# Fitting an antibody Fv to an Acetobacter BsuBI/PstI restriction endonuclease domain-containing protein

Target sequence: MPDAESNAATYLTLDGKVFIAPQFAIAYDKELKNGGSCPDFVALDLPKKEIIIVEVSEASSITSLIKKITERKNRWYIPAIEILQKNKIIDESWHPPRFLGIIREEILVKTRNKFQDDADVAFISVEDTAFPWKYWNQRMEKGIANKENQETIFNQ

Starting Fv, numbered sequentially along each chain: VH: DVQLVESGGGLVQPGGSRKLSCSASGFTFSNSPMHWVRQAPEKGLEWVAYISASGDTKYYADTVKGRFTISRDDPKNTLFLQMTSLRSEDTAMYYCVREKLIEYGDVQFFWGQGTTLTVSS VL: DIVMTQATSSVPVTPGESVSISCRSSKSYLSLPLQGFLYWFLQRPGQSPQLLIYRASIRYSGVPDRFSGSGSGTAFTLTISRLEAEDVGVYYCMQGYKYPLTFGAGTKLELK

Nothing here is measured; all structures and outcomes come from computational prediction.

## 1. CDR-H3

Problem: Heavy-chain Leu101 packs against target Arg72, Tyr77 and Asp120. Is it correct that L101Y is predicted to outperform the starting design?

Solution: Correct, and this mutant becomes the incumbent. Tyrosine keeps those partners, packs against target Lys73 and hydrogen-bonds to its backbone. A larger, polar-tipped ring probably fills the site better.

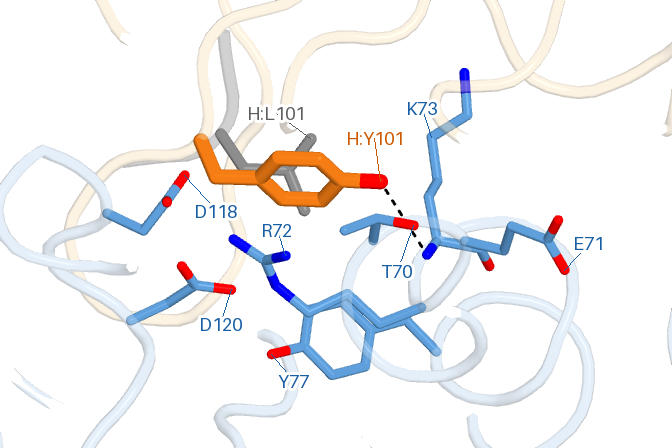
Heavy-chain L101Y near target Arg72, Lys73, Tyr77 and Asp120, with the old side chain gray, the new orange and target residues blue. The close-ups each come from a single predicted structure, whose polar contacts are dashed; the discussion ignores those that don't recur across predictions.

## 2. CDR-H3, L1 and L3

Problem: Heavy-chain Tyr104 contacts target Glu50, His95 and Arg98. Light-chain Ser31 hydrogen-bonds to target Gln85, Pro33 meets target Ile81 and Glu82, and Tyr99 grazes target Lys73 and Asn74. Which ranks higher, the incumbent or heavy-chain Y104R with light-chain S31P/P33A/Y99F?

Solution: The incumbent is predicted to bind more strongly. The arginine pairs with target Glu50 but approaches the like-charged Arg98, while the Gln85 bond disappears and light-chain position 33 loosens. No single substitution can be blamed.

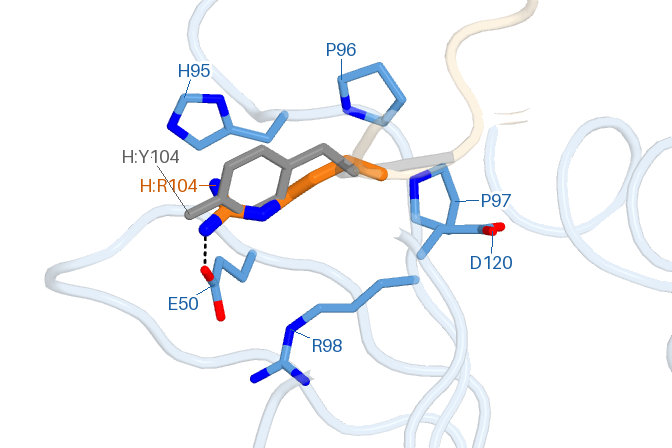
Heavy-chain Y104R near target Glu50, His95 and Arg98.

## 3. CDR-H3

Problem: Heavy-chain Tyr101 lies against target Arg72, Lys73, Tyr77 and Asp120, and Tyr104 hydrogen-bonds to target Glu50. Statement: Y101L/Y104K would impair recognition. True?

Solution: True, predicted recognition suffers badly. Leucine reaches only target Arg72 and Lys73; lysine rests on target His95 and Pro96, missing Glu50. Losing both rings probably leaves the loop underpacked.

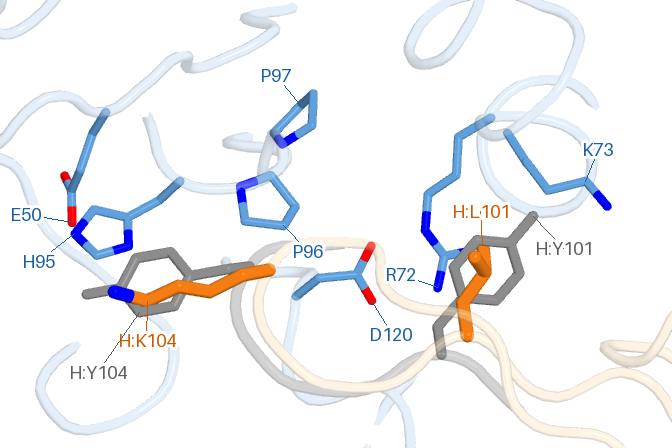
Heavy-chain Y101L/Y104K near target Glu50, Arg72, Lys73 and His95.

## 4. CDR-L3

Problem: Light-chain Tyr97 packs against target Ile78 and Glu82, hydrogen-bonding to the latter. For Y97M, which way does binding change?

Solution: Sharply downward, by prediction. Methionine only brushes target Ile78, and light-chain Leu32 loses packing too. This helical patch apparently wants a ring with a hydrogen-bond donor.

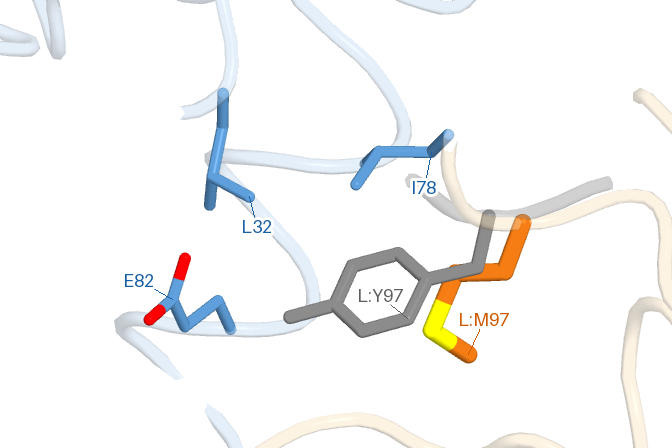
Light-chain Y97M near target Ile78 and Glu82.

## 5. CDR-H3

Problem: Heavy-chain Gly105 makes a backbone-to-backbone hydrogen bond with target Pro97. In what direction, if any, would G105I move binding?

Solution: Predicted binding falls steeply. The bond vanishes, and heavy-chain Tyr104 leaves target Glu50 and His95. Isoleucine, only skimming target Lys73 and Ile81, probably disfavors the loop shape that glycine allows.

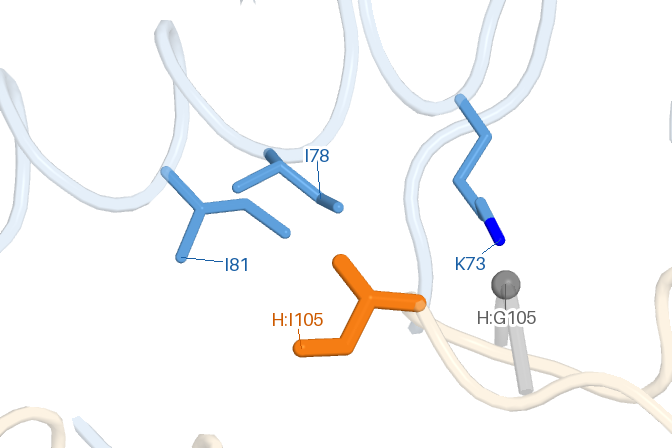
Heavy-chain G105I near target Lys73, Ile78 and Ile81, with the old binder overlaid on the new pose.

## 6. CDR-H2, H3 and L1

Problem: Heavy-chain Asp56 forms a salt bridge with target Lys67, both CDR-H3 tyrosines pack against the target, and light-chain Ser31 bonds to target Gln85. Does heavy-chain D56W/Y101E/Y104V with light-chain S31N outperform the incumbent?

Solution: No, it is predicted to underperform greatly. No reliable pose emerges, so contacts cannot identify a culprit.

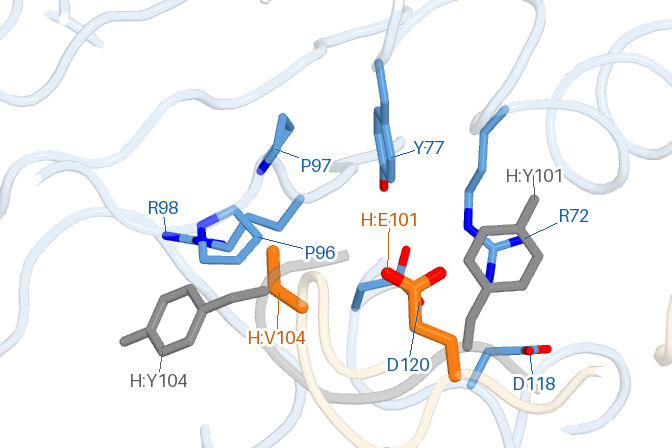
Heavy-chain Y101E/Y104V near target Arg72, Tyr77, Arg98 and Asp120.

## 7. CDR-H1 and L3

Problem: Heavy-chain Asn31 hydrogen-bonds to target Lys114 and Asp118. Light-chain Lys98 pairs with target Glu31 and touches target Leu32. Which binds more strongly, the incumbent or heavy-chain N31F with light-chain K98G?

Solution: The incumbent, by a wide predicted margin. Phenylalanine packs against target Ile66, Thr70, Lys114 and Phe115 without hydrogen bonds, and glycine holds nothing. Added packing seemingly cannot repay the combined polar losses.

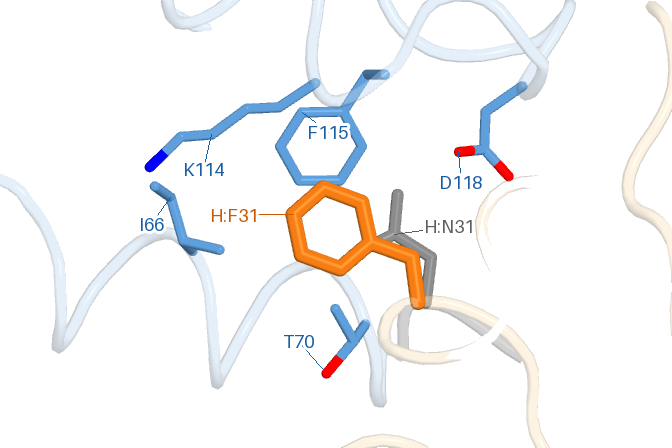
Heavy-chain N31F near target Thr70, Lys114, Phe115 and Asp118.

## 8. CDR-H2

Problem: Heavy-chain Ala53 rests on target Thr70, while Thr57 has no lasting contact. Statement: A53G/T57E would impair recognition. True?

Solution: Not true; predicted recognition improves, and both substitutions carry forward. The new residues make only glancing contacts, but heavy-chain Ser54 gains a backbone hydrogen bond to target Thr70, perhaps because the loop settles closer. Two hydrogen bonds elsewhere lapse, so the explanation is incomplete.

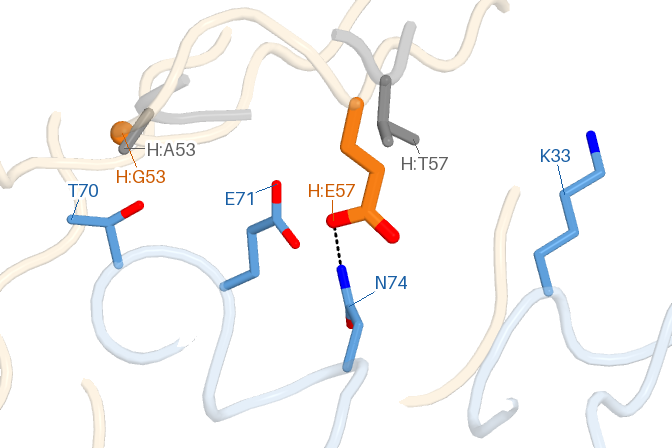
Heavy-chain A53G/T57E near target Thr70, Glu71 and Asn74.

## 9. CDR-L1

Problem: Light-chain Pro33 sits against target Ile81. For P33A, which way does binding change?

Solution: Predicted binding stays about level, and the incumbent remains. Alanine grazes the same helix while light-chain Ser31 gains a hydrogen bond to target Glu82, possibly offsetting the lost packing.

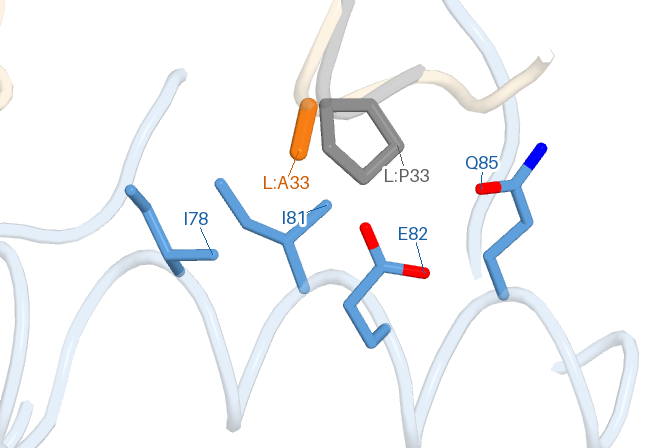
Light-chain P33A near target Ile81, Glu82 and Gln85.

## 10. CDR-H3

Problem: Heavy-chain Tyr101 packs against target Arg72, Lys73, Tyr77 and Asp120, its backbone now bonding to target Ala119. Where would Y101E move binding?

Solution: Far downward, in the prediction, with no dependable pose. Despite the positive neighbors, glutamate probably fails to replace the ring's packing and may repel target Asp120.

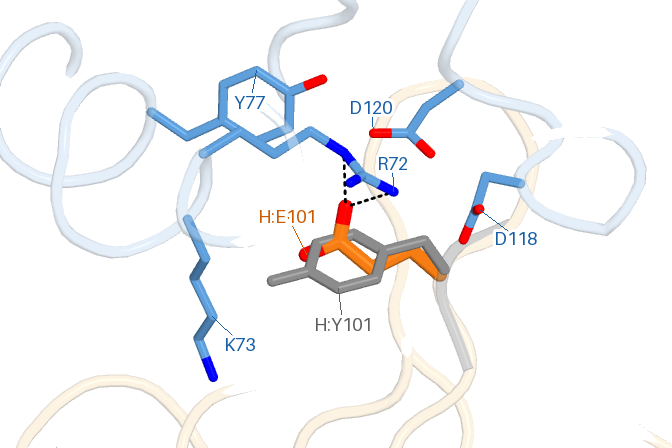
Heavy-chain Y101E near target Arg72, Lys73 and Asp120.

## 11. CDR-H3

Problem: Heavy-chain Tyr101 holds those same partners, and Tyr104 spans target Glu50, His95, Pro96 and Arg98. Is it correct that Y101F/Y104N outperforms the incumbent?

Solution: Incorrect; it is predicted to underperform. Phenylalanine preserves the packing, but asparagine hardly reaches the target, and backbone bonds to target Ala119 and Pro97 disappear. The shorter asparagine is a plausible cause, though it is not tested alone.

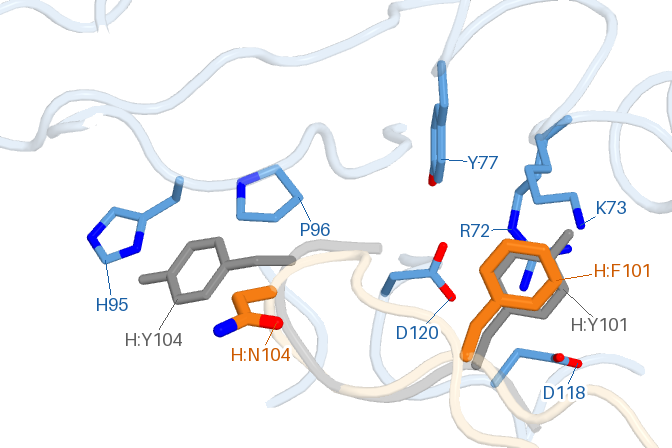
Heavy-chain Y101F/Y104N near target Arg72, Tyr77, His95 and Pro96.

## 12. CDR-H1, H2, H3 and L3

Problem: Heavy-chain Ser30 and Gly53 graze target Lys114 and Thr70, respectively. Heavy-chain Tyr104 bonds to target Glu50, and light-chain Tyr97 to target Glu82. How does heavy-chain S30N/G53L/Y104F with light-chain Y97M rank?

Solution: The incumbent is predicted to bind far more strongly. The mutant's pose is uncertain, though Y97M, already costly alone, probably contributes.

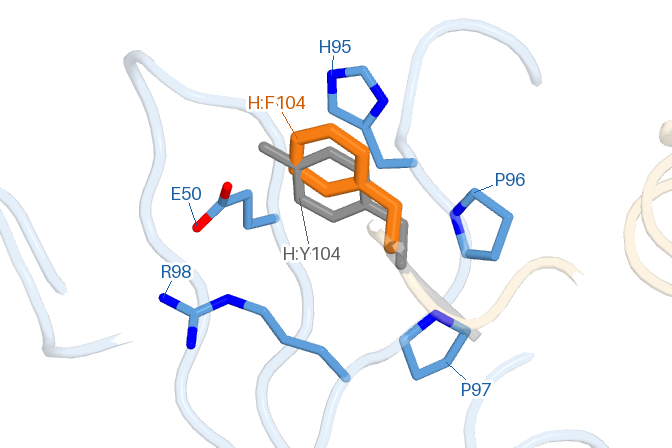
Heavy-chain Y104F near target Glu50, His95 and Arg98.

## 13. CDR-H2 and H3

Problem: On the heavy chain, Glu57 skims target Glu71 and Asn74, Ile102 skims target Ala119 and Asp120, and Tyr104 and Gly105 bond to target Glu50 and Pro97. Statement: E57D/I102V/Y104Q/G105E would impair recognition. True?

Solution: True, and severely so in the prediction. Without a trustworthy pose the cause is unclear, although replacing the glycine is again suspect.

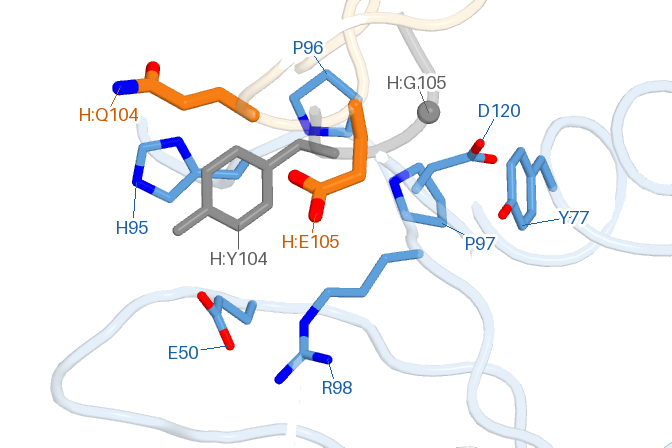
Heavy-chain Y104Q/G105E near target Glu50, His95, Pro97 and Asp120.

## 14. CDR-H3, L1 and L3

Problem: Heavy-chain Tyr104 still bonds to target Glu50. Light-chain Leu30 brushes target Glu82, Gln85 and Lys86, Gly36 lacks stable contacts, and Tyr99 hydrogen-bonds to target Asn74. For heavy-chain Y104R with light-chain L30Y/G36Y/Y99F, which way does binding change?

Solution: Upward, by prediction, and all four carry forward. Light-chain Tyr30 packs against target Leu32, Glu82, Gln85 and Lys86. Light-chain Tyr36 packs against target Ile81 and Pro96 and bonds to the Trp94 backbone. The arginine keeps only target His95, and the phenylalanine loses the Asn74 bond. The new tyrosines, filling underused space, are the likeliest contributors, but neither is isolated.

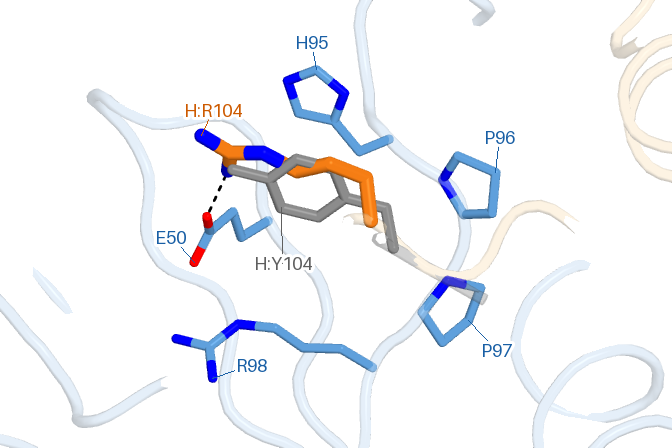
Heavy-chain Y104R near target Glu50, His95 and Arg98.

## 15. CDR-H2, H3 and L3

Problem: Heavy-chain Tyr50 grazes target Asn74, Ser54 bonds to target Thr70 and Glu71, and Gly105 now only skims target Pro96, Pro97 and Asp120. Light-chain Lys98 pairs with target Glu82. Where would heavy-chain Y50F/S54T/G105I with light-chain K98R move binding?

Solution: Steeply downward, by prediction. Isoleucine packs against target Tyr77, Pro96 and Pro97, but threonine loses both hydrogen bonds, and the phenylalanine and arginine hold nothing. Even conservative substitutions can apparently upset polar geometry, though G105I is also costly alone.

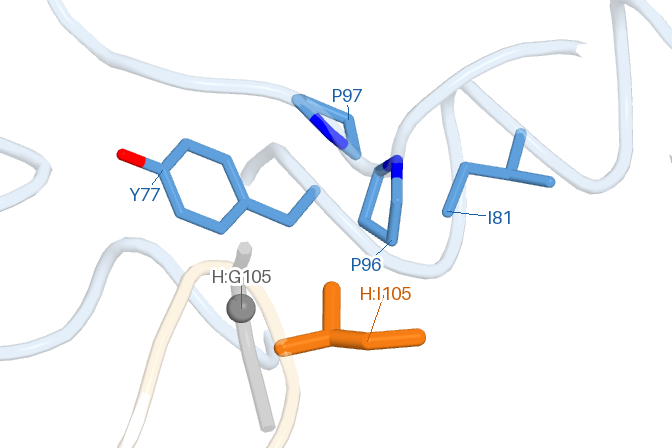
Heavy-chain G105I near target Tyr77, Pro96 and Pro97, with the old binder overlaid on the new pose.

## 16. CDR-H2, H3 and L3

Problem: Heavy-chain Gly53 brushes target Thr70, Glu57 faces the like-charged target Glu71, and Arg104 rests on target His95. Light-chain Tyr97 holds target Ile78 and Glu82. Does heavy-chain G53N/E57S/R104W with light-chain Y97N outperform the incumbent?

Solution: No, it is predicted to fall far short. Serine bonds to target Glu71 and tryptophan reaches target Glu50, yet light-chain Asn97 abandons Glu82 and heavy-chain Ser54 loses its Thr70 bond. These losses probably outweigh the gains.

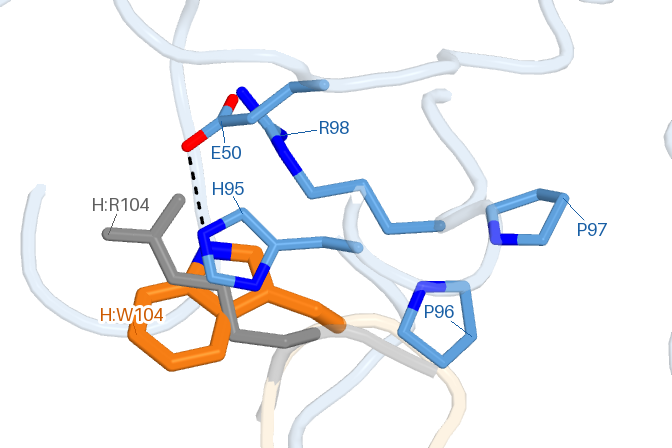
Heavy-chain R104W near target Glu50, His95 and Arg98.

## 17. CDR-H3, L1 and L3

Problem: Heavy-chain Glu99 grazes target Lys73, and Tyr101 packs against target Arg72, Lys73 and Asp120. Light-chain Leu32 nestles among target Ile81, Ile90, Asp91 and Glu92, and Tyr97 bonds to target Glu82. Which ranks higher, the incumbent or heavy-chain E99D/Y101W with light-chain L32D/Y97E?

Solution: The incumbent is predicted to be much stronger. Heavy-chain Asp99 bridges to target Lys73 and Trp101 packs broadly, but light-chain Asp32 loses its packing and Glu97 confronts target Glu82. Acids probably suit this hydrophobic, acid-rimmed surface poorly.

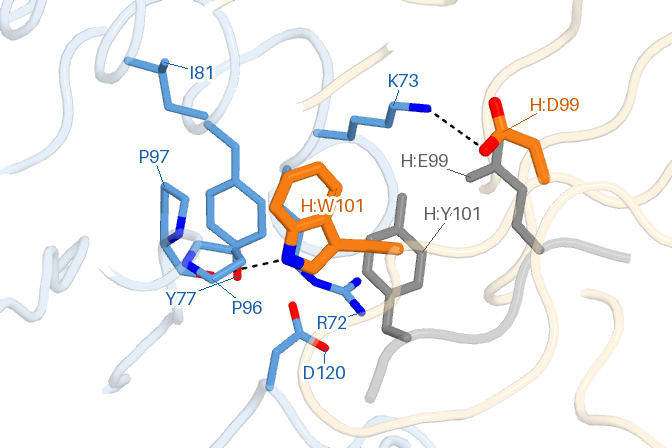
Heavy-chain E99D/Y101W near target Lys73, Tyr77, Pro97 and Asp120.

## What the predictions favor

Mutant 14 is the best overall, predicted to bind far better than the start, with a confidently modelled interface. It carries heavy-chain A53G/T57E/L101Y/Y104R and light-chain L30Y/G36Y/Y99F.

Final sequence: VH: DVQLVESGGGLVQPGGSRKLSCSASGFTFSNSPMHWVRQAPEKGLEWVAYISGSGDEKYYADTVKGRFTISRDDPKNTLFLQMTSLRSEDTAMYYCVREKYIERGDVQFFWGQGTTLTVSS VL: DIVMTQATSSVPVTPGESVSISCRSSKSYYSLPLQYFLYWFLQRPGQSPQLLIYRASIRYSGVPDRFSGSGSGTAFTLTISRLEAEDVGVYYCMQGYKFPLTFGAGTKLELK

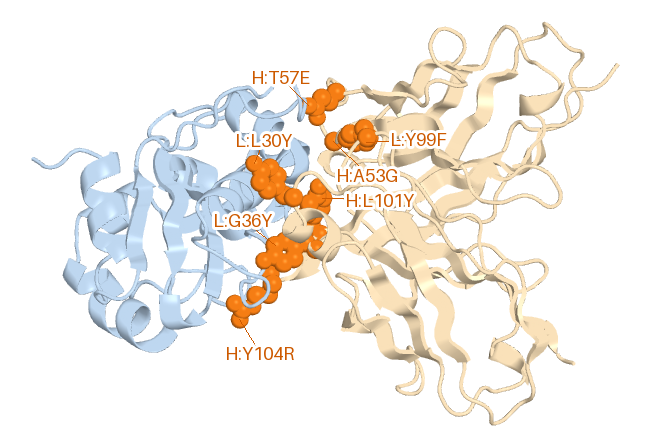
The final complex, target pale blue and binder pale orange, with side chains that differ from the start as orange spheres.

Single substitutions give the firmest guidance. The predictions favor tyrosine at heavy-chain 101 against target Arg72 and Lys73, tyrosine at light-chain 97 against target Ile78 and Glu82, and glycine at heavy-chain 105. Light-chain 33 tolerates proline or alanine.

Combined substitutions suggest tyrosines at light-chain 30 and 36 and a hydrophobic light-chain Leu32, covering the target's Ile81 helix and adjoining loop. They also favor keeping the polar contacts of heavy-chain Asn31, Ser54 and Asp56 and light-chain Lys98. Heavy-chain 104 remains unresolved, since arginine appears in both a weaker and a stronger prediction.

Avoid bulk at heavy-chain 105, acids at heavy-chain 101 or light-chain 32 and 97, and trading established hydrogen bonds for packing alone.